# A nanobody against a Bacteroidaceae DUF4783 protein

The target was a DUF4783 domain-containing protein from Bacteroidaceae.

Target sequence: MKKRVLLGMASLLLSVSLLMAQEIPAGVITAFKRGSSQELSKYMGDKVNLVLQGSSANVDKKKATAMMQEFFTENKVNAFDVNHQGKRDESSFVIGTLTTTKGKFRVNCFLKKVQTQYLIHQIRIDKINE

Starting nanobody, numbered sequentially along its chain: EVQLQASGGGLVQAGGSLRLSCAASGSVLNVKYMAWYRQSPGKERELVAKSDGIDNTYADSVKGRFTISNDAAKNTVDLQMNSLKPEDTAVYYCNAAVLARVGGRVRFADVWGQGTQVTVSS

Predicted starting complex, target first:
Amino acid sequence: MKKRVLLGMASLLLSVSLLMAQEIPAGVITAFKRGSSQELSKYMGDKVNLVLQGSSANVDKKKATAMMQEFFTENKVNAFDVNHQGKRDESSFVIGTLTTTKGKFRVNCFLKKVQTQYLIHQIRIDKINE
Amino acid sequence: EVQLQASGGGLVQAGGSLRLSCAASGSVLNVKYMAWYRQSPGKERELVAKSDGIDNTYADSVKGRFTISNDAAKNTVDLQMNSLKPEDTAVYYCNAAVLARVGGRVRFADVWGQGTQVTVSS
């Protein structure tokens, strides 16, 4: 009885842990790998700061998705390699190299905890020259 | 190394306006937020305004008179100060929480600029 209760409690705790929001959702990395603005939108906050090619805009999720779709259309993604990721306080980040048909870009994706989920707050994409 | 360069201070009459500017430079990968603090003689340093690129917050004493503007593309933050009062006299400090490359490592860092004097005469 004690072993069954302990195993049940441990299983429940593991199940609850798996349901908690990931600080860096794997879906964000997959969305960049696939060049999919629709997949990326699932992890956006209500507003997103987009810093694309030296231009900054504060936009809602719908506009951010459209702007990312335009970017991926013009820069067909061949690969996305995560260079760094981490967290501090209620923030997290993914920094990666996006390899496209028009060259390589550094992606800096910054997330903030909103209630129980980490959602994209900012996406910065800068061309890598050389 | 990340550096904050602040400018725009000076002497102004009560009721006047000043605009402070701060730019982050160096090995900055991301800026979590930028802020303005101030310190009057004999007092503790206090937050004046803070921006994370989307949301802005202000100290009660400056709300309605000061406006913070964040430009994430330039890693700059400006503070437009209107309807200045003698009690706004202080050294103003730019502050940023950044993600930076230091050596071979990526780290969060809190960085402070050198202060700029704002003097409001009656």

Nothing was measured at the bench: all structures and effects on binding were computed predictions.

## CDR contacts along the target's strands

The first round made the mutation G53->T in CDR2, where the glycine backbone formed a hydrogen bond with target N58. This variant of the starting design was predicted to be a stronger binder, and it became the current lead. Threonine kept the backbone bond and added packing against target N49, which probably outweighed the loss of a backbone hydrogen bond between binder F108 and target R88.

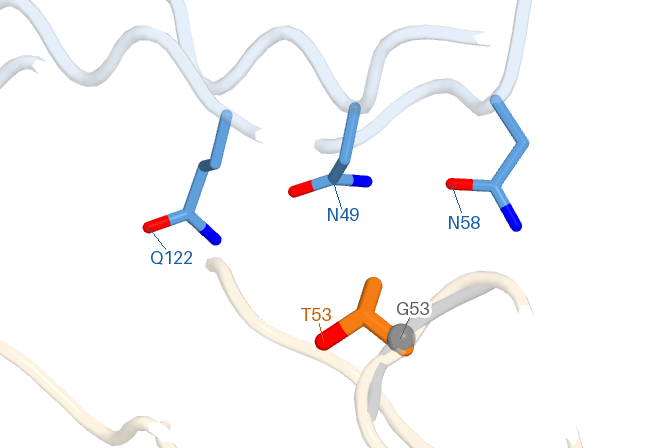
G53->T beside target N49, N58 and Q122, with the old side chain gray, the new one orange and target residues blue. Dashes in these pictures mark polar contacts in a single prediction; the text counts only contacts that most of the models share.

Round 2 tried F108->S in CDR3, removing a ring that lay against target R88 and F93. Next to the current lead, the variant was predicted to bind worse, and it was dropped. Serine only grazed R88, and a new backbone hydrogen bond from binder V106 to that arginine apparently could not replace the aromatic packing.

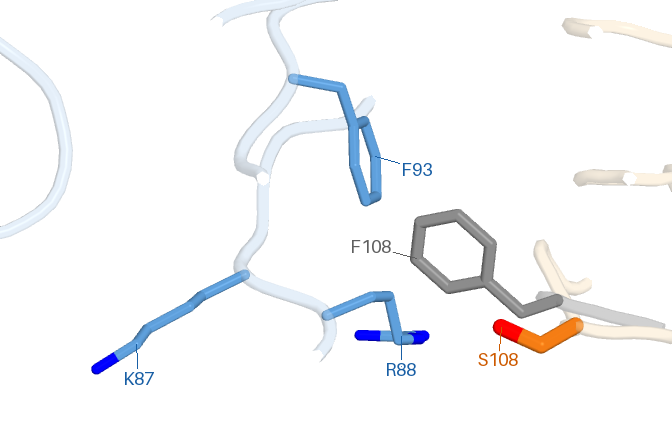
F108->S with target K87, R88 and F93.

In round 3, K32->L replaced a CDR1 lysine that rested on target F110. Modelled binding was stronger than that of the current lead, and the mutation was kept. Leucine touched target S91 as well as F110, while binder N30 gained a hydrogen bond to target R124 and binder F108 reached target K87. A nonpolar side chain likely suited the F110 ring better than a charged one.

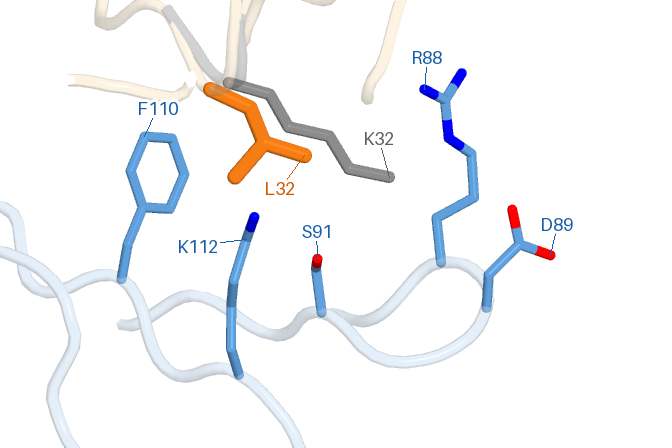
K32->L with target R88, D89, S91, F110 and K112.

Round 4 introduced D55->E at a CDR2 position with no lasting target contact. The model suggested that this hindered recognition, so aspartate stayed. Glutamate found no stable partner either, and the contacts did not explain the decline.

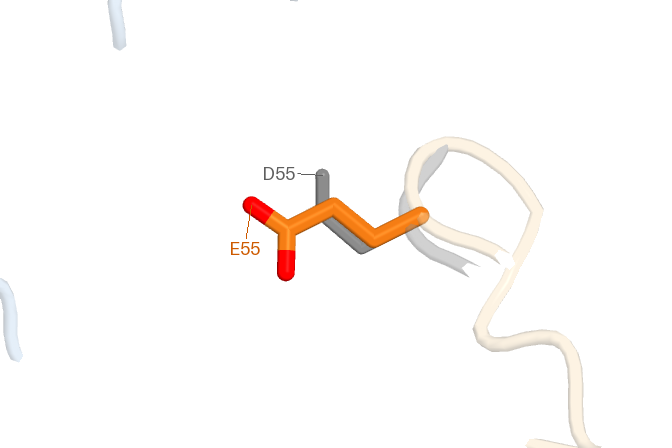
D55->E, with no target residue near enough to draw.

Round 5 made A100->V in CDR3, where alanine had no persistent contact with the target. This variant of the current lead was predicted to be a stronger binder and took its place. Valine also stayed clear of the target. Its branched side chain may have steadied the loop, although nothing in the contacts established this.

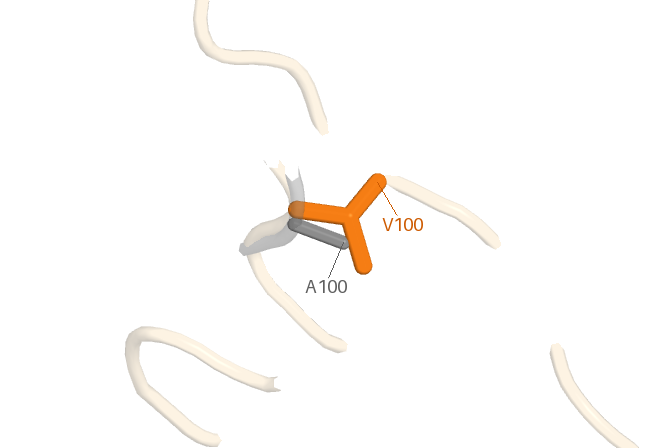
A100->V, with no target residue within drawing range.

In round 6, L29->V shortened a CDR1 side chain that by then only brushed target I95 and N108. Next to the current lead, the variant was expected to bind about equally well, and leucine was retained. Valine made the same glancing contacts, suggesting that either aliphatic residue could serve here.

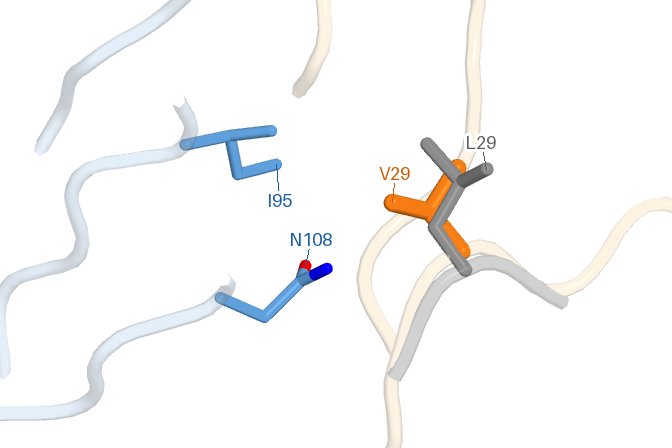
L29->V with target I95 and N108.

Round 7 returned to CDR2 with T53->Y, replacing the threonine that packed against target N49 and bonded through its backbone to target N58. Computed binding was weaker than that of the current lead, which stood. Tyrosine preserved both interactions, but binder N30 lost its packing against target F110 and R124, and binder L32 left target S91. The bulky ring may have shifted how the nanobody sat, at the expense of CDR1.

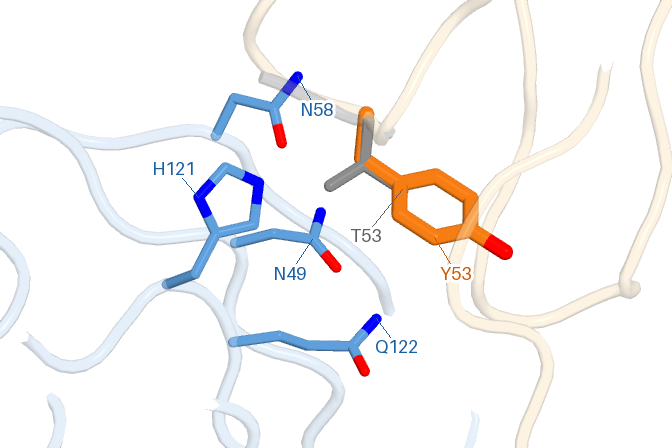
T53->Y with target N49, N58, H121 and Q122.

## CDR3 and the surface around target F93 and R88

Round 8 tested L99->G, removing a side chain that lay on target F93 and F110. The model suggested that the mutation hindered recognition, and it was discarded. Glycine held no steady contact, and binder N30 lost its hydrogen bonds to target Q122 and R124. New interactions, including a salt bridge from binder D55 to target K112, did not compensate. Leucine probably both covered the aromatic rings and limited the loop's flexibility.

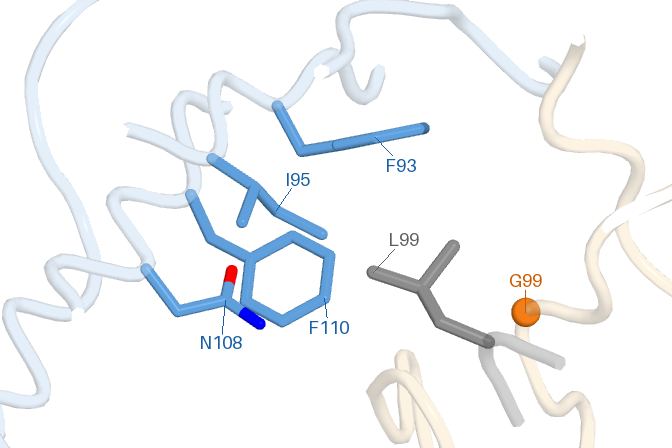
L99->G with target F93, I95, N108 and F110.

In round 9, V106->Q replaced a valine nestled against target H84, F93 and I95. This variant was predicted to be a much weaker binder than the current lead and was set aside. Glutamine touched H84 and formed a hydrogen bond with it, but gave up F93 and I95, while binder L99 came away from target F110. A polar bond was apparently a poor exchange for a close fit to this hydrophobic patch.

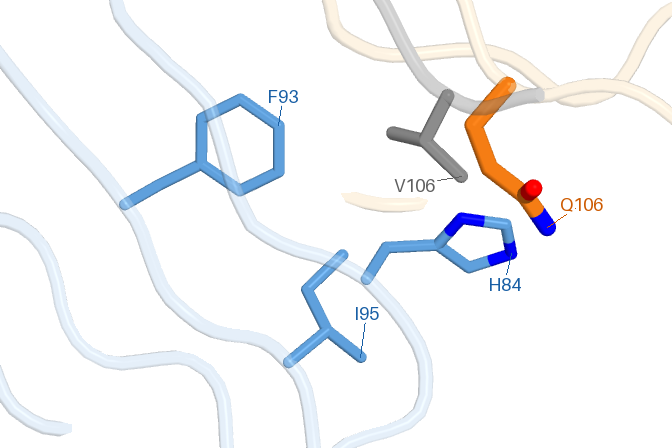
V106->Q with target H84, F93 and I95.

Round 10 made D110->E, lengthening the binder aspartate that formed a salt bridge with target R88. Compared with the current lead, the variant was expected to bind worse, so aspartate remained. Glutamate lost the bridge despite having the same charge, and CDR1 packing loosened, although binder F108 gained contacts with target R88 and S91. The extra methylene likely carried the carboxylate out of position.

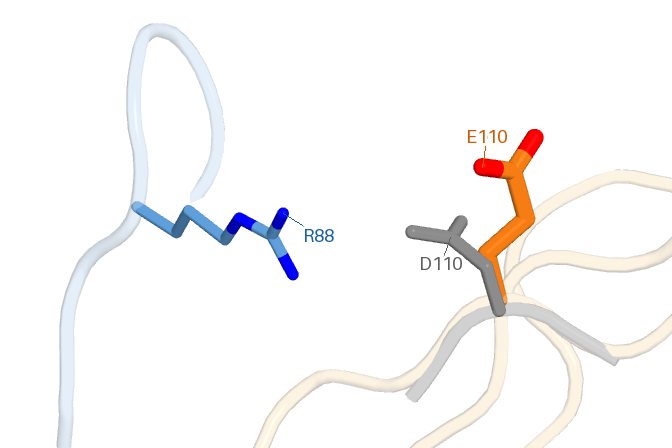
D110->E with target R88.

## CDR1 and CDR2 near target F110 and N49

Round 11 tried L32->R at the CDR1 leucine lying against target S91 and F110. Predicted binding was far weaker than that of the current lead, and leucine stayed. Arginine still touched F110 and formed a salt bridge with target D89, but it also approached the positive charge of target R88, and binder N30 lost its hold on target R124. Repulsion and the disturbance of N30 probably outweighed the new bridge.

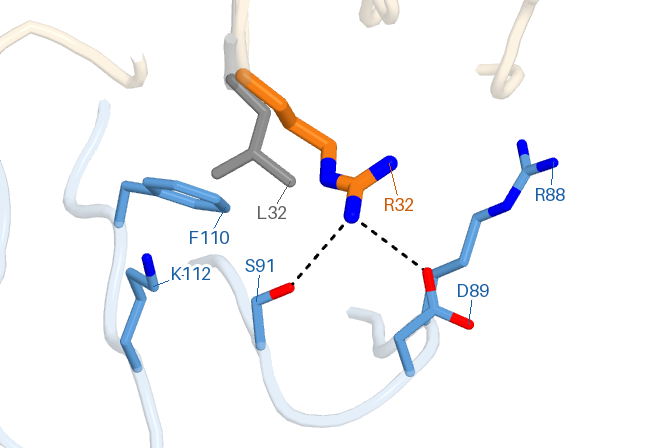
L32->R with target R88, D89, S91, F110 and K112.

In round 12, I54->F changed a CDR2 residue surrounded by target K47, V48, N49, N58 and H121. The model suggested that this severely hindered recognition, and the current lead was unchanged. Phenylalanine touched the same residues, yet binder N30 parted from target R124 and binder L32 from target S91. The site seemed to accommodate the larger ring only by displacing other parts of the nanobody.

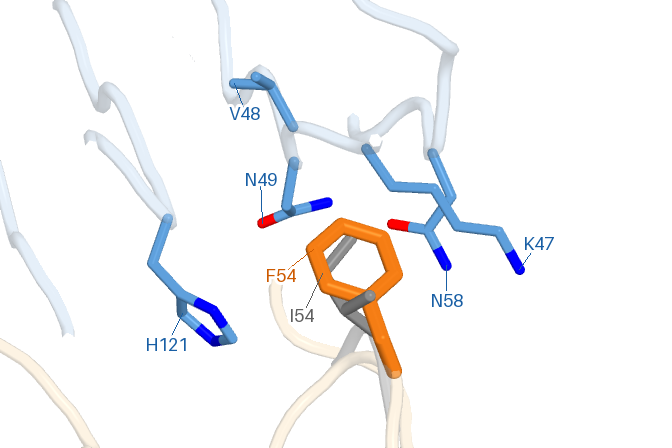
I54->F with target K47, V48, N49, N58 and H121.

Round 13 made L32->N, exchanging the leucine on target S91 and F110 for a polar residue of similar size. The variant was predicted to be a weaker binder than the current lead and was not kept. Asparagine retained F110 but not S91, and binder N30 and D52 lost some packing, although framework N75 gained a hydrogen bond to target R124. Together with lysine and arginine, this pointed to a preference for a nonpolar side chain here.

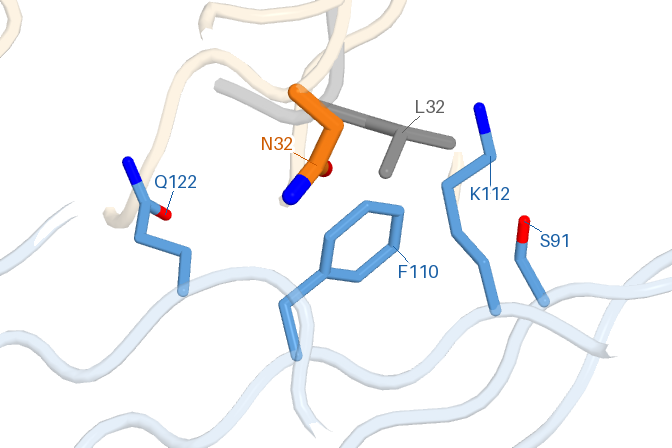
L32->N with target S91, F110, K112 and Q122.

Round 14 introduced T53->D at the CDR2 threonine that met target N49 and N58. Next to the current lead, the variant was modelled to bind far worse, and threonine was retained. The local packing and backbone bond survived, but binder N30, L32 and D52 lost packing against target F110, S91 and K112, respectively. A carboxylate may have been costly to bury without a positive partner, especially beside the binder's own D52.

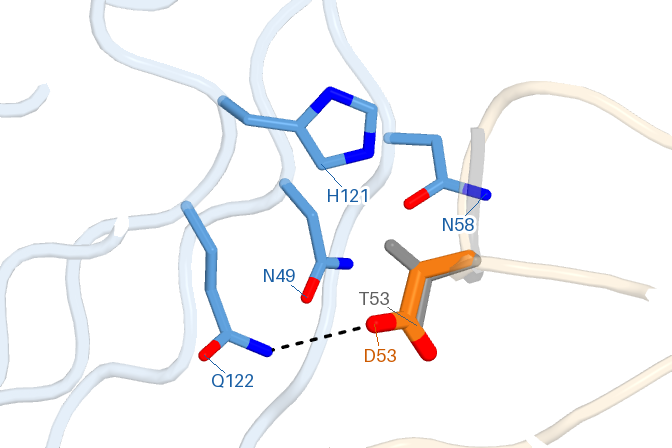
T53->D with target N49, N58, H121 and Q122.

In round 15, N30->S shortened a CDR1 asparagine that packed against target N108, F110 and R124 and formed hydrogen bonds with target Q122 and R124. Computed binding fell below that of the current lead, so asparagine stayed. Serine kept only the contact with F110. Its hydroxyl probably lacked the reach of the amide, which offers separate donor and acceptor groups.

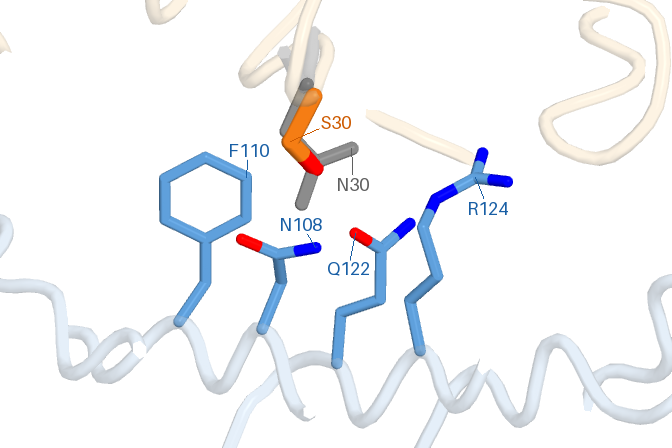
N30->S with target N108, F110, Q122 and R124.

## Loop positions facing target H84 and R88

Round 16 tested Y33->L at a CDR1 tyrosine that only skimmed target R88. The model suggested that the mutation impaired recognition, and it was dropped. Leucine had no lasting target contact, and the neighboring binder residues N30 and L32 lost packing. The tyrosine may have served mainly to support the shape of its own loop.

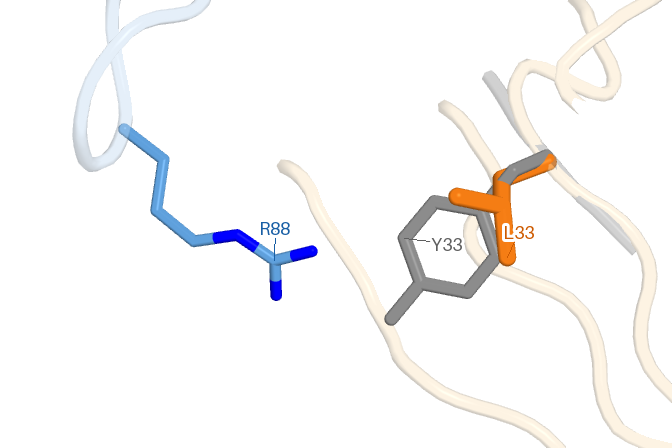
Y33->L with target R88.

Round 17 made G104->F at a CDR3 glycine in marginal contact with target H84. This variant of the current lead was expected to be a weaker binder, and glycine remained. The ring added no firm contact with H84, while binder N30, L32 and D52 lost packing. The loop perhaps relied on a backbone conformation that glycine adopts more easily.

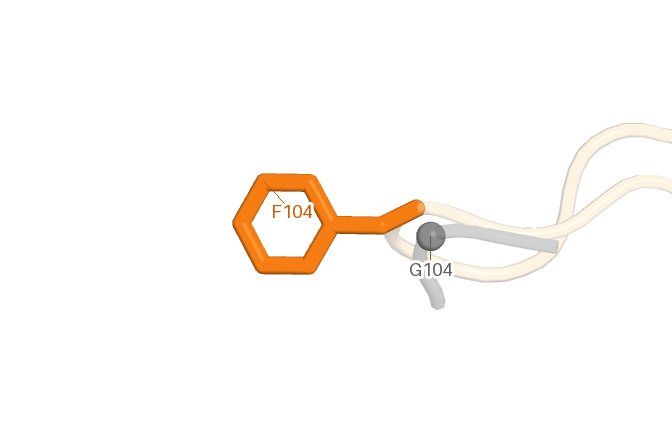
G104->F, with no target residue close enough to show.

In round 18, A97->Q enlarged an alanine at the base of CDR3 that lightly touched target R88. Next to the current lead, the variant was predicted to bind worse and was not adopted. Glutamine likewise only grazed R88. Binder F108 gained contact with target S91 as binder L32 lost it, and binder N30 packed less fully, hinting that the longer side chain crowded the adjacent loops.

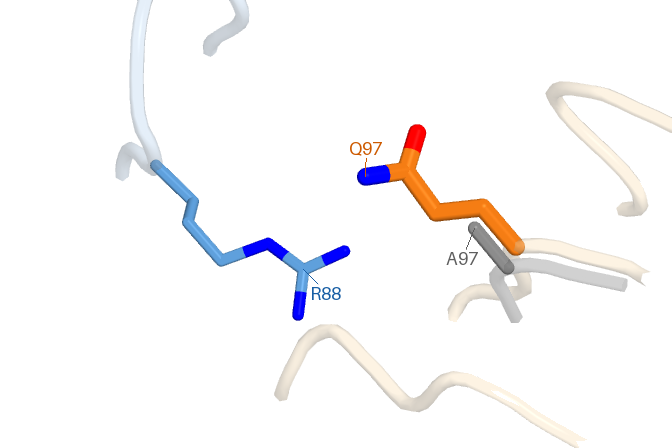
A97->Q with target R88.

## The interface as a whole

The best design carried G53->T, K32->L and A100->V. It was predicted to bind far better than the starting nanobody, and its interface was modelled with confidence.

Final sequence: EVQLQASGGGLVQAGGSLRLSCAASGSVLNVLYMAWYRQSPGKERELVAKSDTIDNTYADSVKGRFTISNDAAKNTVDLQMNSLKPEDTAVYYCNAAVLVRVGGRVRFADVWGQGTQVTVSS

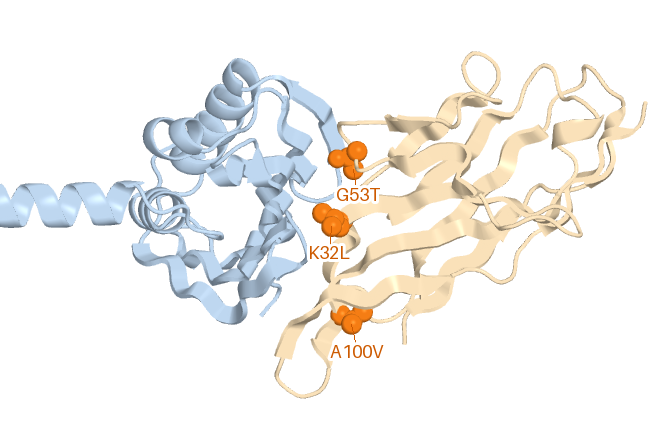
The final complex, with the target pale blue, the binder pale orange and side chains that differ from the start shown as orange spheres.

The predictions favored hydrophobic cover for target F93, I95 and F110, supplied by binder L32, L99, V106 and F108. In CDR2 they favored compact, branched, uncharged residues, with T53 against target N49 and I54 among target K47, V48, N49, N58 and H121. Polar side chains needed the proper reach: asparagine at binder position 30 for target Q122 and R124, and aspartate at binder position 110 for target R88. Binder D52 also formed a salt bridge with target K112, binder R101 bonded to target H84, and framework A72 and A73 met target R124 and G54 to S56, respectively, but these positions were never varied.

The changes to avoid, according to the model, were polar or charged replacements at the hydrophobic positions, even when they offered a new bond, and removal of the L99 side chain. It also disfavored aromatic bulk at binder positions 53 and 54 and a negative charge at 53. Among binder residues with little or no target contact, position 29 accepted leucine or valine, while Y33, D55, A97, V100 and G104 were each preferred to the alternative examined, possibly because they helped to shape the loops.